# Design review: a minibinder against a Cytophagales DUF4440 protein

The target is a DUF4440 domain-containing protein from Cytophagales.

Target sequence: MSTHEIHPFIPYIAAILFKCEEVDIKQVLKNQVECWNSGDLECYMEGYWRSDQLMFVGKKGVTYGWESTLSMYQKSYPSKEKMGFLEMDIKDIYPLSEDYWFVIGQWKLTRSGDTPQGYFSLLFRMIDGEWKVVVDHSS

Starting minibinder sequence: IPVREAVYIATEQSRGLFSPADAARVDRLVGRLKALAAKGDKSRRAQKAQRRIMVKINRILMRVNAQ

Predicted structure:
Amino acid sequence: MSTHEIHPFIPYIAAILFKCEEVDIKQVLKNQVECWNSGDLECYMEGYWRSDQLMFVGKKGVTYGWESTLSMYQKSYPSKEKMGFLEMDIKDIYPLSEDYWFVIGQWKLTRSGDTPQGYFSLLFRMIDGEWKVVVDHSS
Amino acid sequence: IPVREAVYIATEQSRGLFSPADAARVDRLVGRLKALAAKGDKSRRAQKAQRRIMVKINRILMRVNAQ
């Protein structure tokens, strides 16, 4: 505890609240994995900000908007066989501010014929009482 | 100590540091927090609503105490 802090409860409050927010953000990702593994891309998309300003960055460039991102997923994963079994491993998770968090993780699909995998960086924003992905950079 | 009680205590300990605008905003937020807590709703949704108010209060507390 810094000797310059006037009120020791303030860092205690911050630590408790940020731990609770970390749990909530991890739950968003856990829900997405469950949706994916049930074959439900629209359910999976509920973790993303439903806005034309959503950004998905992939190898071919930036996809703008929730609807376009859903369409991209539908084209890339046209069947449950192509979707496979998704696992995520969160490598780093931390706040940037009270309303923005950053997550770095690894994704892996287990499916017939191959086991593709890569990394993601996610910017989460607090929107209407819920944490939503507003920028997704996946490789 | 429960985090909500810590928020009430830290708010009163910081009272002398608030501008009039900050004091008004904190009073409104604390009032909303107390009203939600008084309903006794233990659901996840109610707990999240209270937590979001506490985050807003603590942002003000951190800012005014950082001087």

Every structure here is a prediction, and every binding outcome is inferred from those models rather than measured.

## The helical face around target Ile10 and Ile13

The first design makes the changes V7T+N58F. Binder Val7, on helix 1, and Asn58, on helix 3, both touch target Ile13, and Asn58 also hydrogen-bonds to the backbone of target Ile10. The pair is predicted to bind about as well as the starting design, which remains the current lead. Phe58 spreads across target Ile10, Ile13, Ala14 and Leu17, but Thr7 makes no lasting contact, and the binder shifts so that its Ile1 leaves target Phe9 and Tyr12. Gains and losses may cancel.

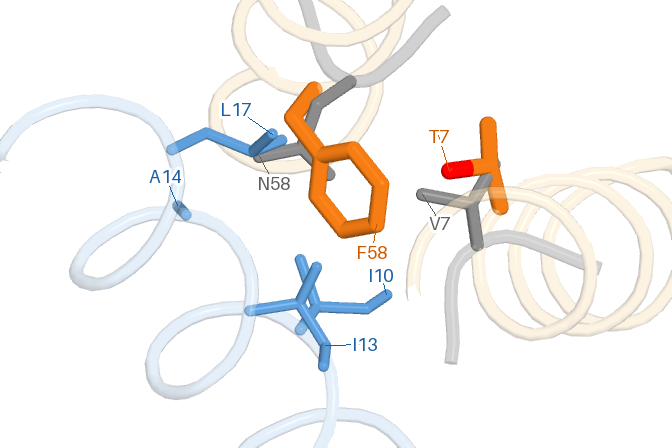
V7T+N58F near target Ile10, Ile13, Ala14 and Leu17, with old side chains in gray, new ones in orange and target residues in blue. Dashes in these pictures mark polar contacts in a single prediction; the description keeps to bonds found in a majority of the models.

N58Q lengthens the same binder asparagine, which lies beside target Ile10 and Ile13, by one carbon. Predicted binding is essentially unchanged. Gln58 keeps the backbone hydrogen bond and also reaches target Ala14, so the longer amide seems to do much the same job.

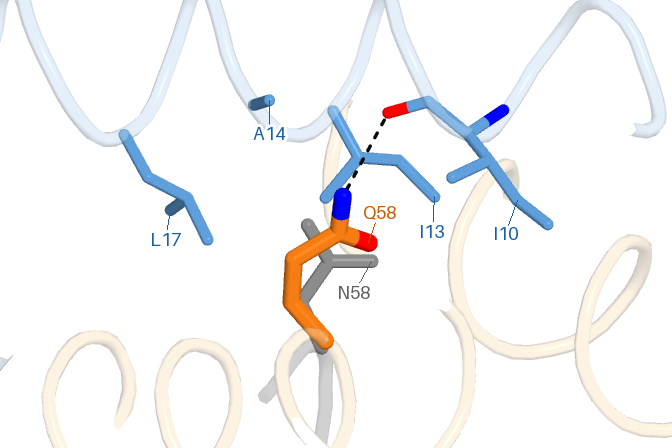
N58Q beside target Ile10, Ile13, Ala14 and Leu17.

A10E replaces a helix 1 alanine that only grazes target Phe9, Ile10 and Ile13. This design is predicted to bind far more weakly, and it cannot be placed reliably on the target. There are thus no new contacts to interpret, but a larger, charged side chain probably finds neither room nor a partner among these hydrophobic residues.

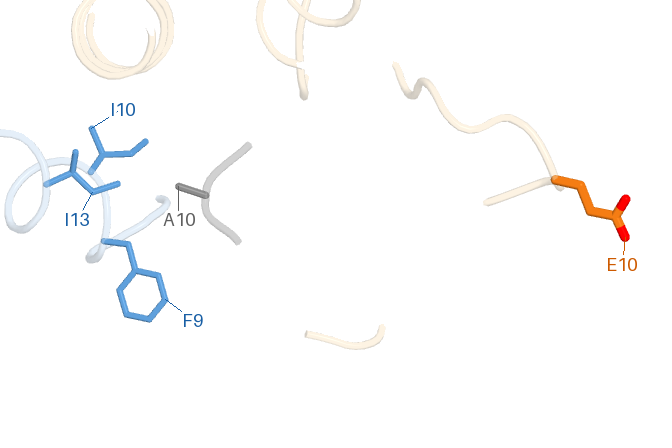
A10E, laid onto the earlier design's pose, with target Phe9, Ile10 and Ile13.

## The acidic patch at target Glu21 and Asp24

S14Q+M54R alters binder Ser14, which brushes target Ile10, and binder Met54, which rests against target Leu17. The calculation disfavors the pair. Gln14 stays marginal, while Arg54 touches target Leu17 and Cys20 and forms salt bridges with Glu21 and Asp24. The binder also shifts, detaching its Ile1. Arg54 may compete with binder Arg51, which pairs with those same acids in the current lead, though neither change is tested alone.

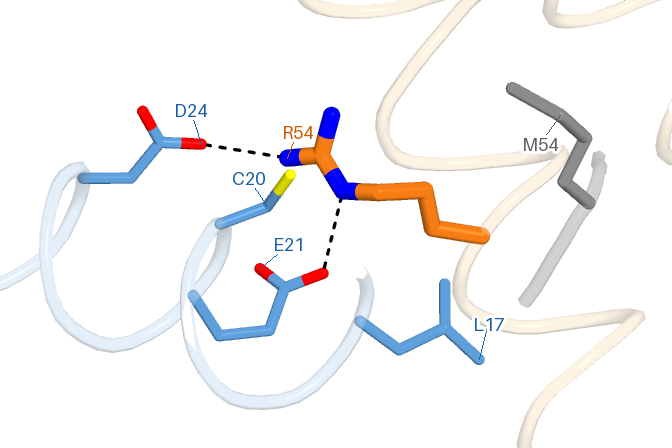
M54R with target Leu17, Cys20, Glu21 and Asp24.

K48H changes a helix 3 lysine that only just reaches target Asp24. The complex is predicted to be about as stable as before. His48 hydrogen-bonds to target Glu21 and meets target Met126, while binder Arg52 loses its own contact with that methionine. This looks like a redistribution of contacts with little net gain.

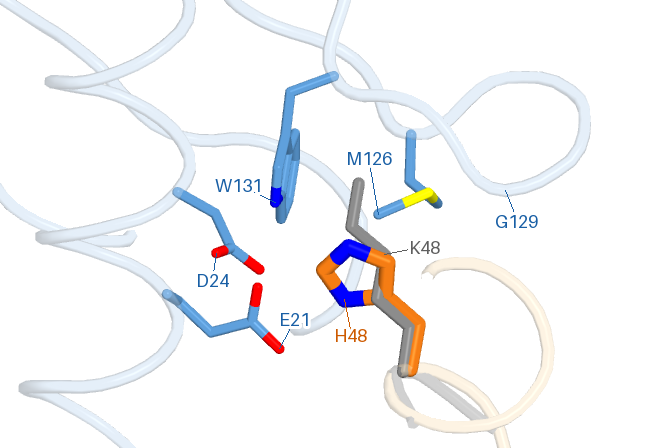
K48H, with the old binder laid onto the new pose, near target Glu21, Asp24, Met126 and Trp131.

In R51H, the outgoing binder arginine lies along target Leu17 and Cys20 and forms salt bridges with Glu21 and Asp24. The calculation has no real preference between the two residues. His51 keeps the nonpolar contacts and gives up the salt bridges, which suggests that these charge pairs add little, perhaps because water competes for them.

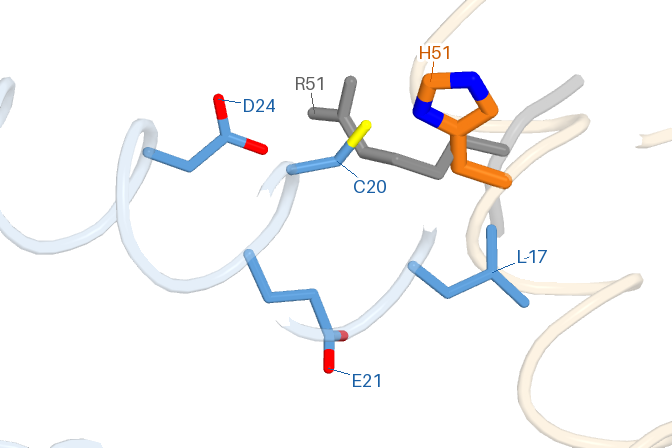
R51H alongside target Leu17, Cys20, Glu21 and Asp24.

## In and around the hydrophobic face, target Phe9 to Phe18

N58L returns to the binder asparagine that touches target Ile13 and bonds to the backbone of target Ile10. The design is predicted to bind more tightly and becomes the current lead, so Leu58 is carried forward. The hydrogen bond is gone, and leucine sits against target Ile13, Ala14 and Phe18. Next door, binder Arg59 trades its salt bridge with target Glu98 for contact with Ser97. A nonpolar side chain is probably easier to bury here than an amide. Shape may matter too, since phenylalanine brings no gain, although V7T clouds that comparison.

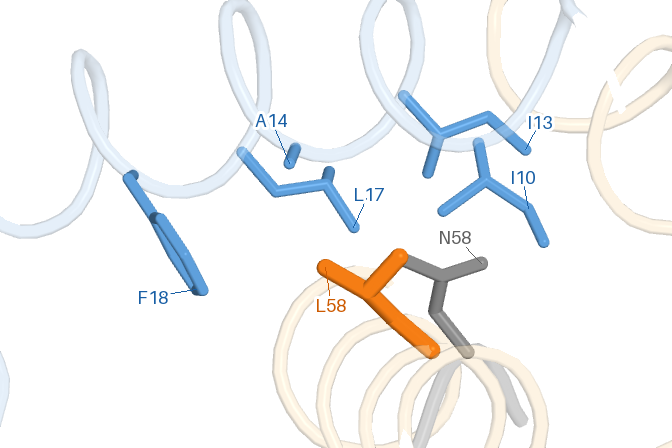
N58L among target Ile10, Ile13, Ala14, Leu17 and Phe18.

I9M swaps a helix 1 isoleucine that leans on target Phe9. Predicted binding stays level with the current lead. Met9 meets the same ring, which apparently accepts a flexible hydrophobic neighbor as readily as a branched one.

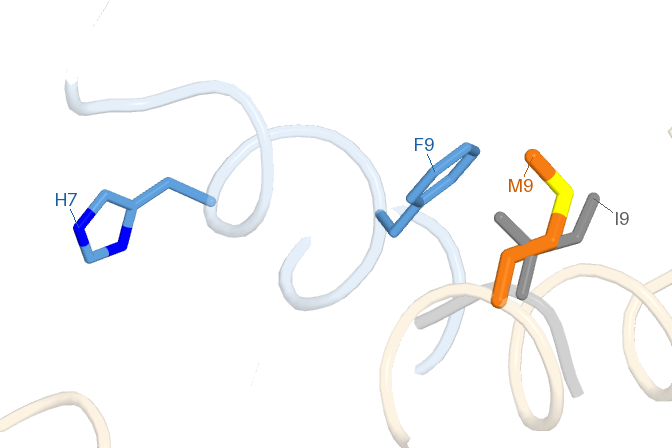
I9M next to target His7 and Phe9.

I57L alters a helix 3 residue that has no persistent contact with the target. The change is neutral in the calculation. Leu57 does not engage the target either, so this conservative swap probably leaves the interface undisturbed.

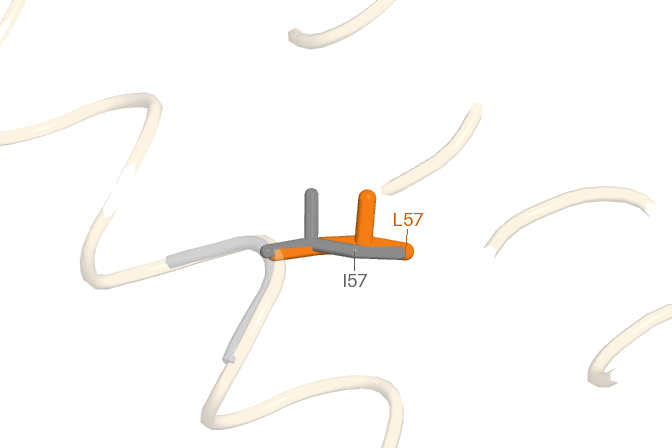
I57L, with no target residue near enough to be drawn.

## The region around target Ser97 and Glu98

T11V+R59Y changes binder Thr11, which has no regular partner on the target, and binder Arg59, which touches target Ser97. Together they are predicted to stabilize the complex greatly, and both join Leu58 in the current lead. Tyr59 lies against target Phe18, Ser97 and Glu98 and hydrogen-bonds to the Ser97 backbone, while Val11 stays out of contact. The aromatic ring, spanning from the target's helix to a neighboring strand and loop, is the likelier source of the gain. An indirect contribution from Val11 cannot be excluded.

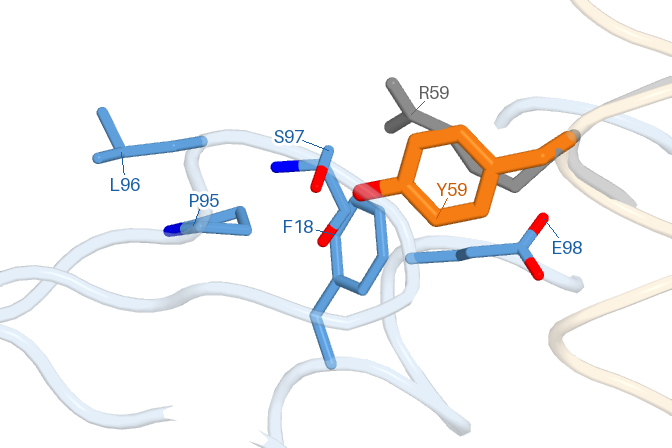
R59Y with target Phe18, Pro95, Leu96, Ser97 and Glu98.

R52F+Y59N replaces that tyrosine along with binder Arg52, which forms salt bridges with target Glu21 and Asp99, bonds to the Glu98 backbone and touches Met126. The design is predicted to bind far worse than the current lead. Phe52 retains only target Met126, and Asn59 hydrogen-bonds to target Glu98 but no longer covers Phe18 or Ser97. Losing the arginine's polar network, the aromatic ring or both could explain the drop.

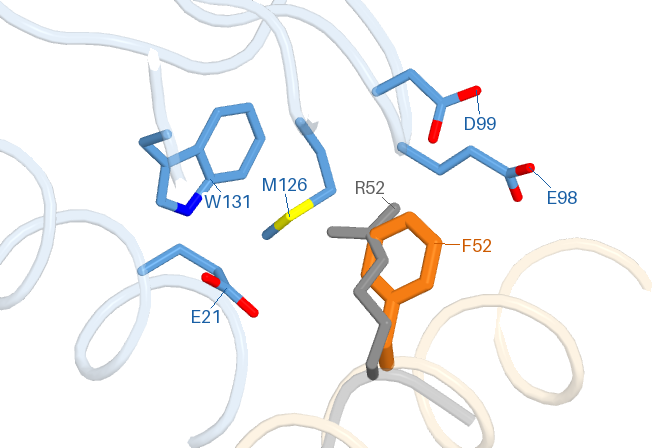
R52F near target Glu21, Glu98, Asp99, Met126 and Trp131.

## The binder's N-terminal end and target Phe9 to Leu17

I1L changes the binder's first residue, which touches target Phe9 and makes a backbone hydrogen bond with target Tyr12. It is predicted to bind no better or worse. Leu1 keeps both interactions, as is reasonable for a similar side chain on the same backbone.

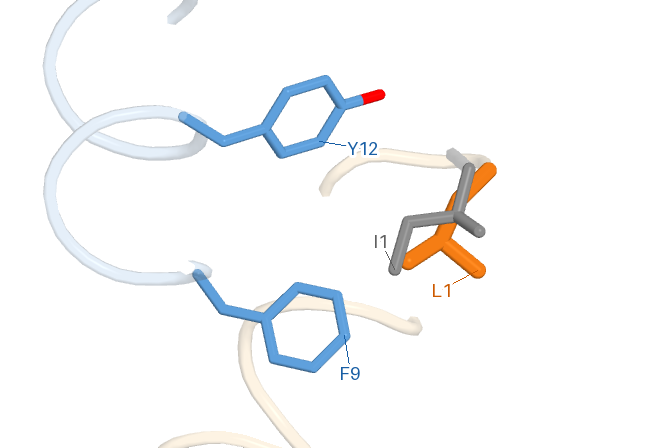
I1L beside target Phe9 and Tyr12.

V3E puts a charge where binder Val3 nestles against target Ile13, Ile16 and Leu17. Predicted affinity hardly moves. Glu3 holds on to target Ile16 alone, and the contacts do not explain why the loss is tolerated. Near the start of the helix, the carboxylate may be able to turn toward water, an option that binder position 10 may lack.

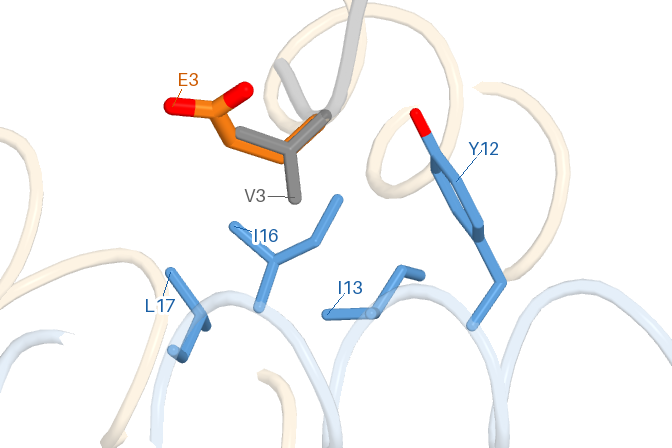
V3E with target Tyr12, Ile13, Ile16 and Leu17.

A6M enlarges a binder alanine that sits among target Phe9, Tyr12 and Ile13. The calculation rates it on a par with the current lead. Met6 contacts target Phe9 and Ile13 but not Tyr12, and binder Ile1 loses its hydrogen bond to that tyrosine. The added nonpolar surface may offset the small disruption.

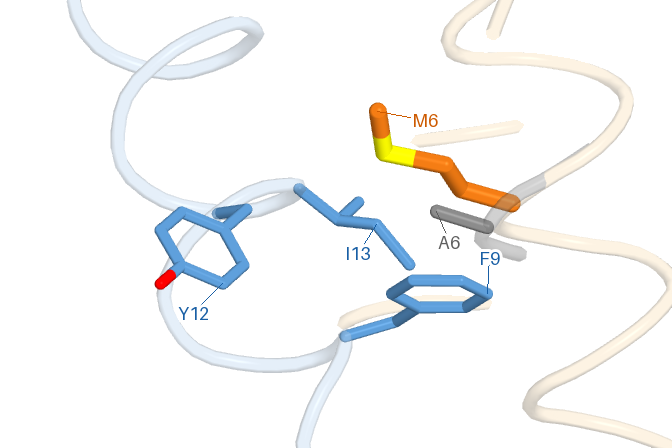
A6M among target Phe9, Tyr12 and Ile13.

I1M revisits the binder's terminal isoleucine, with its contact to target Phe9 and backbone bond to target Tyr12. The predicted stability of the complex is much the same. Binder Met1 preserves both interactions, so this position seems indifferent to the shape of its hydrophobic side chain.

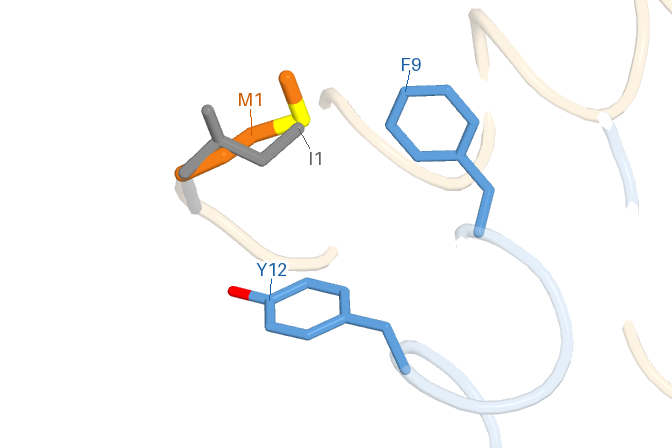
I1M next to target Phe9 and Tyr12.

## Binder helix 3 against target Phe18 and Ile10

Y59F removes the hydroxyl from binder Tyr59, which contacts target Phe18, Ser97 and Glu98 and bonds to the Ser97 backbone. The design is predicted to bind about equally well, and the current lead keeps tyrosine. Phe59 covers the same residues without the hydrogen bond, suggesting that whatever this position contributes comes mainly from the ring.

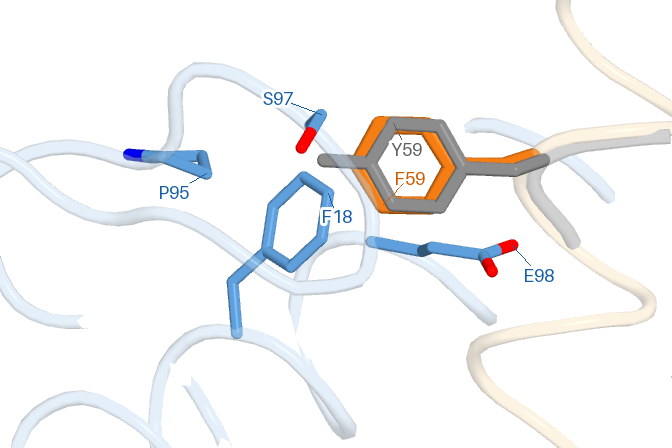
Y59F with target Phe18, Pro95, Ser97 and Glu98.

L58E+L61A changes binder Leu58, which in the current lead touches target Ile13, Ala14, Leu17 and Phe18, and binder Leu61, which rests on target Ile10. The pair is predicted to destabilize the complex and is not kept. Glu58 stays against target Ile13 and Ala14 and bonds to the Ala14 backbone, but loses Leu17 and Phe18. Ala61 scarcely reaches target Ile10, while binder Met62 picks up target Phe18. Placing a charge on a hydrophobic surface and shortening residue 61 are both plausible costs, and this design cannot separate them.

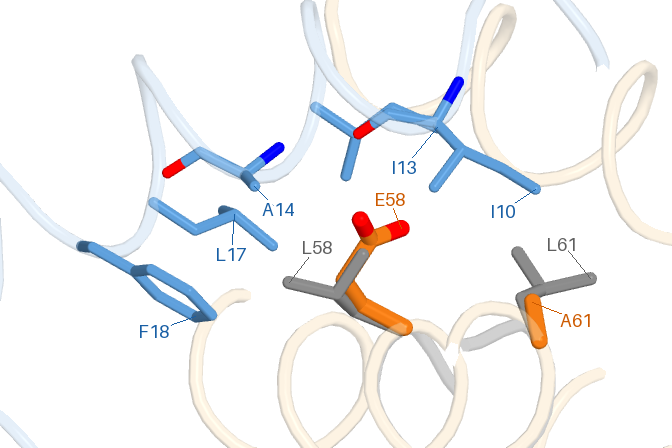
L58E+L61A near target Ile10, Ile13, Ala14, Leu17 and Phe18.

## The whole interface

The best design overall carries T11V+N58L+R59Y. It is predicted to bind far more tightly than the starting design, and its interface is modelled with confidence.

Final sequence: IPVREAVYIAVEQSRGLFSPADAARVDRLVGRLKALAAKGDKSRRAQKAQRRIMVKILYILMRVNAQ

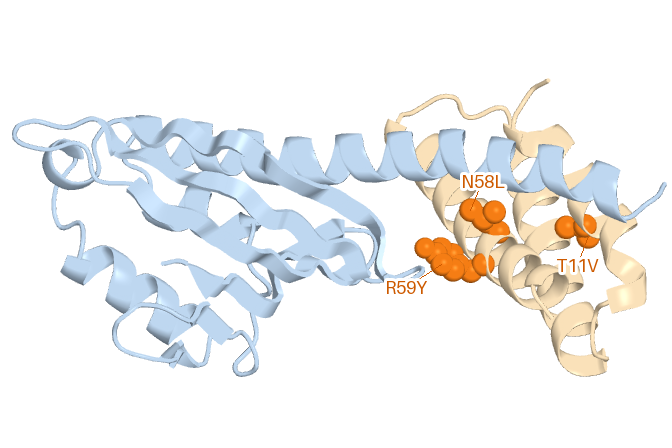
The final complex, with the target in pale blue, the binder in pale orange and the side chains changed by T11V+N58L+R59Y as orange spheres.

The predictions favor a binder that covers the target's hydrophobic helix from Phe9 to Phe18 and extends to Ser97 and Glu98. On binder helix 3, they favor leucine over an amide at position 58, and an aromatic ring at 59, where tyrosine and phenylalanine serve alike. Both positions reach target Phe18. Binder Arg52, facing target Glu21 and Asp99, is worth keeping, as are the nonpolar Met54 and Leu61, although the evidence for each comes from paired changes. Binder Val11 is likewise never tested alone.

The binder's N-terminal end is more permissive in the models, accepting other hydrophobic residues at positions 1, 6 and 9 and even glutamate at 3. Binder position 10 is best left as alanine, however slight its contacts look.

The calculations argue against glutamate at binder position 10, against giving up Arg52 and the ring at 59 together, and, less certainly, against charges at 54 or 58. They give little reason to pursue extra salt bridges or hydrogen bonds for their own sake, since those made by the side chains of binder Arg51, Asn58 and Tyr59 can each be lost without a predicted penalty.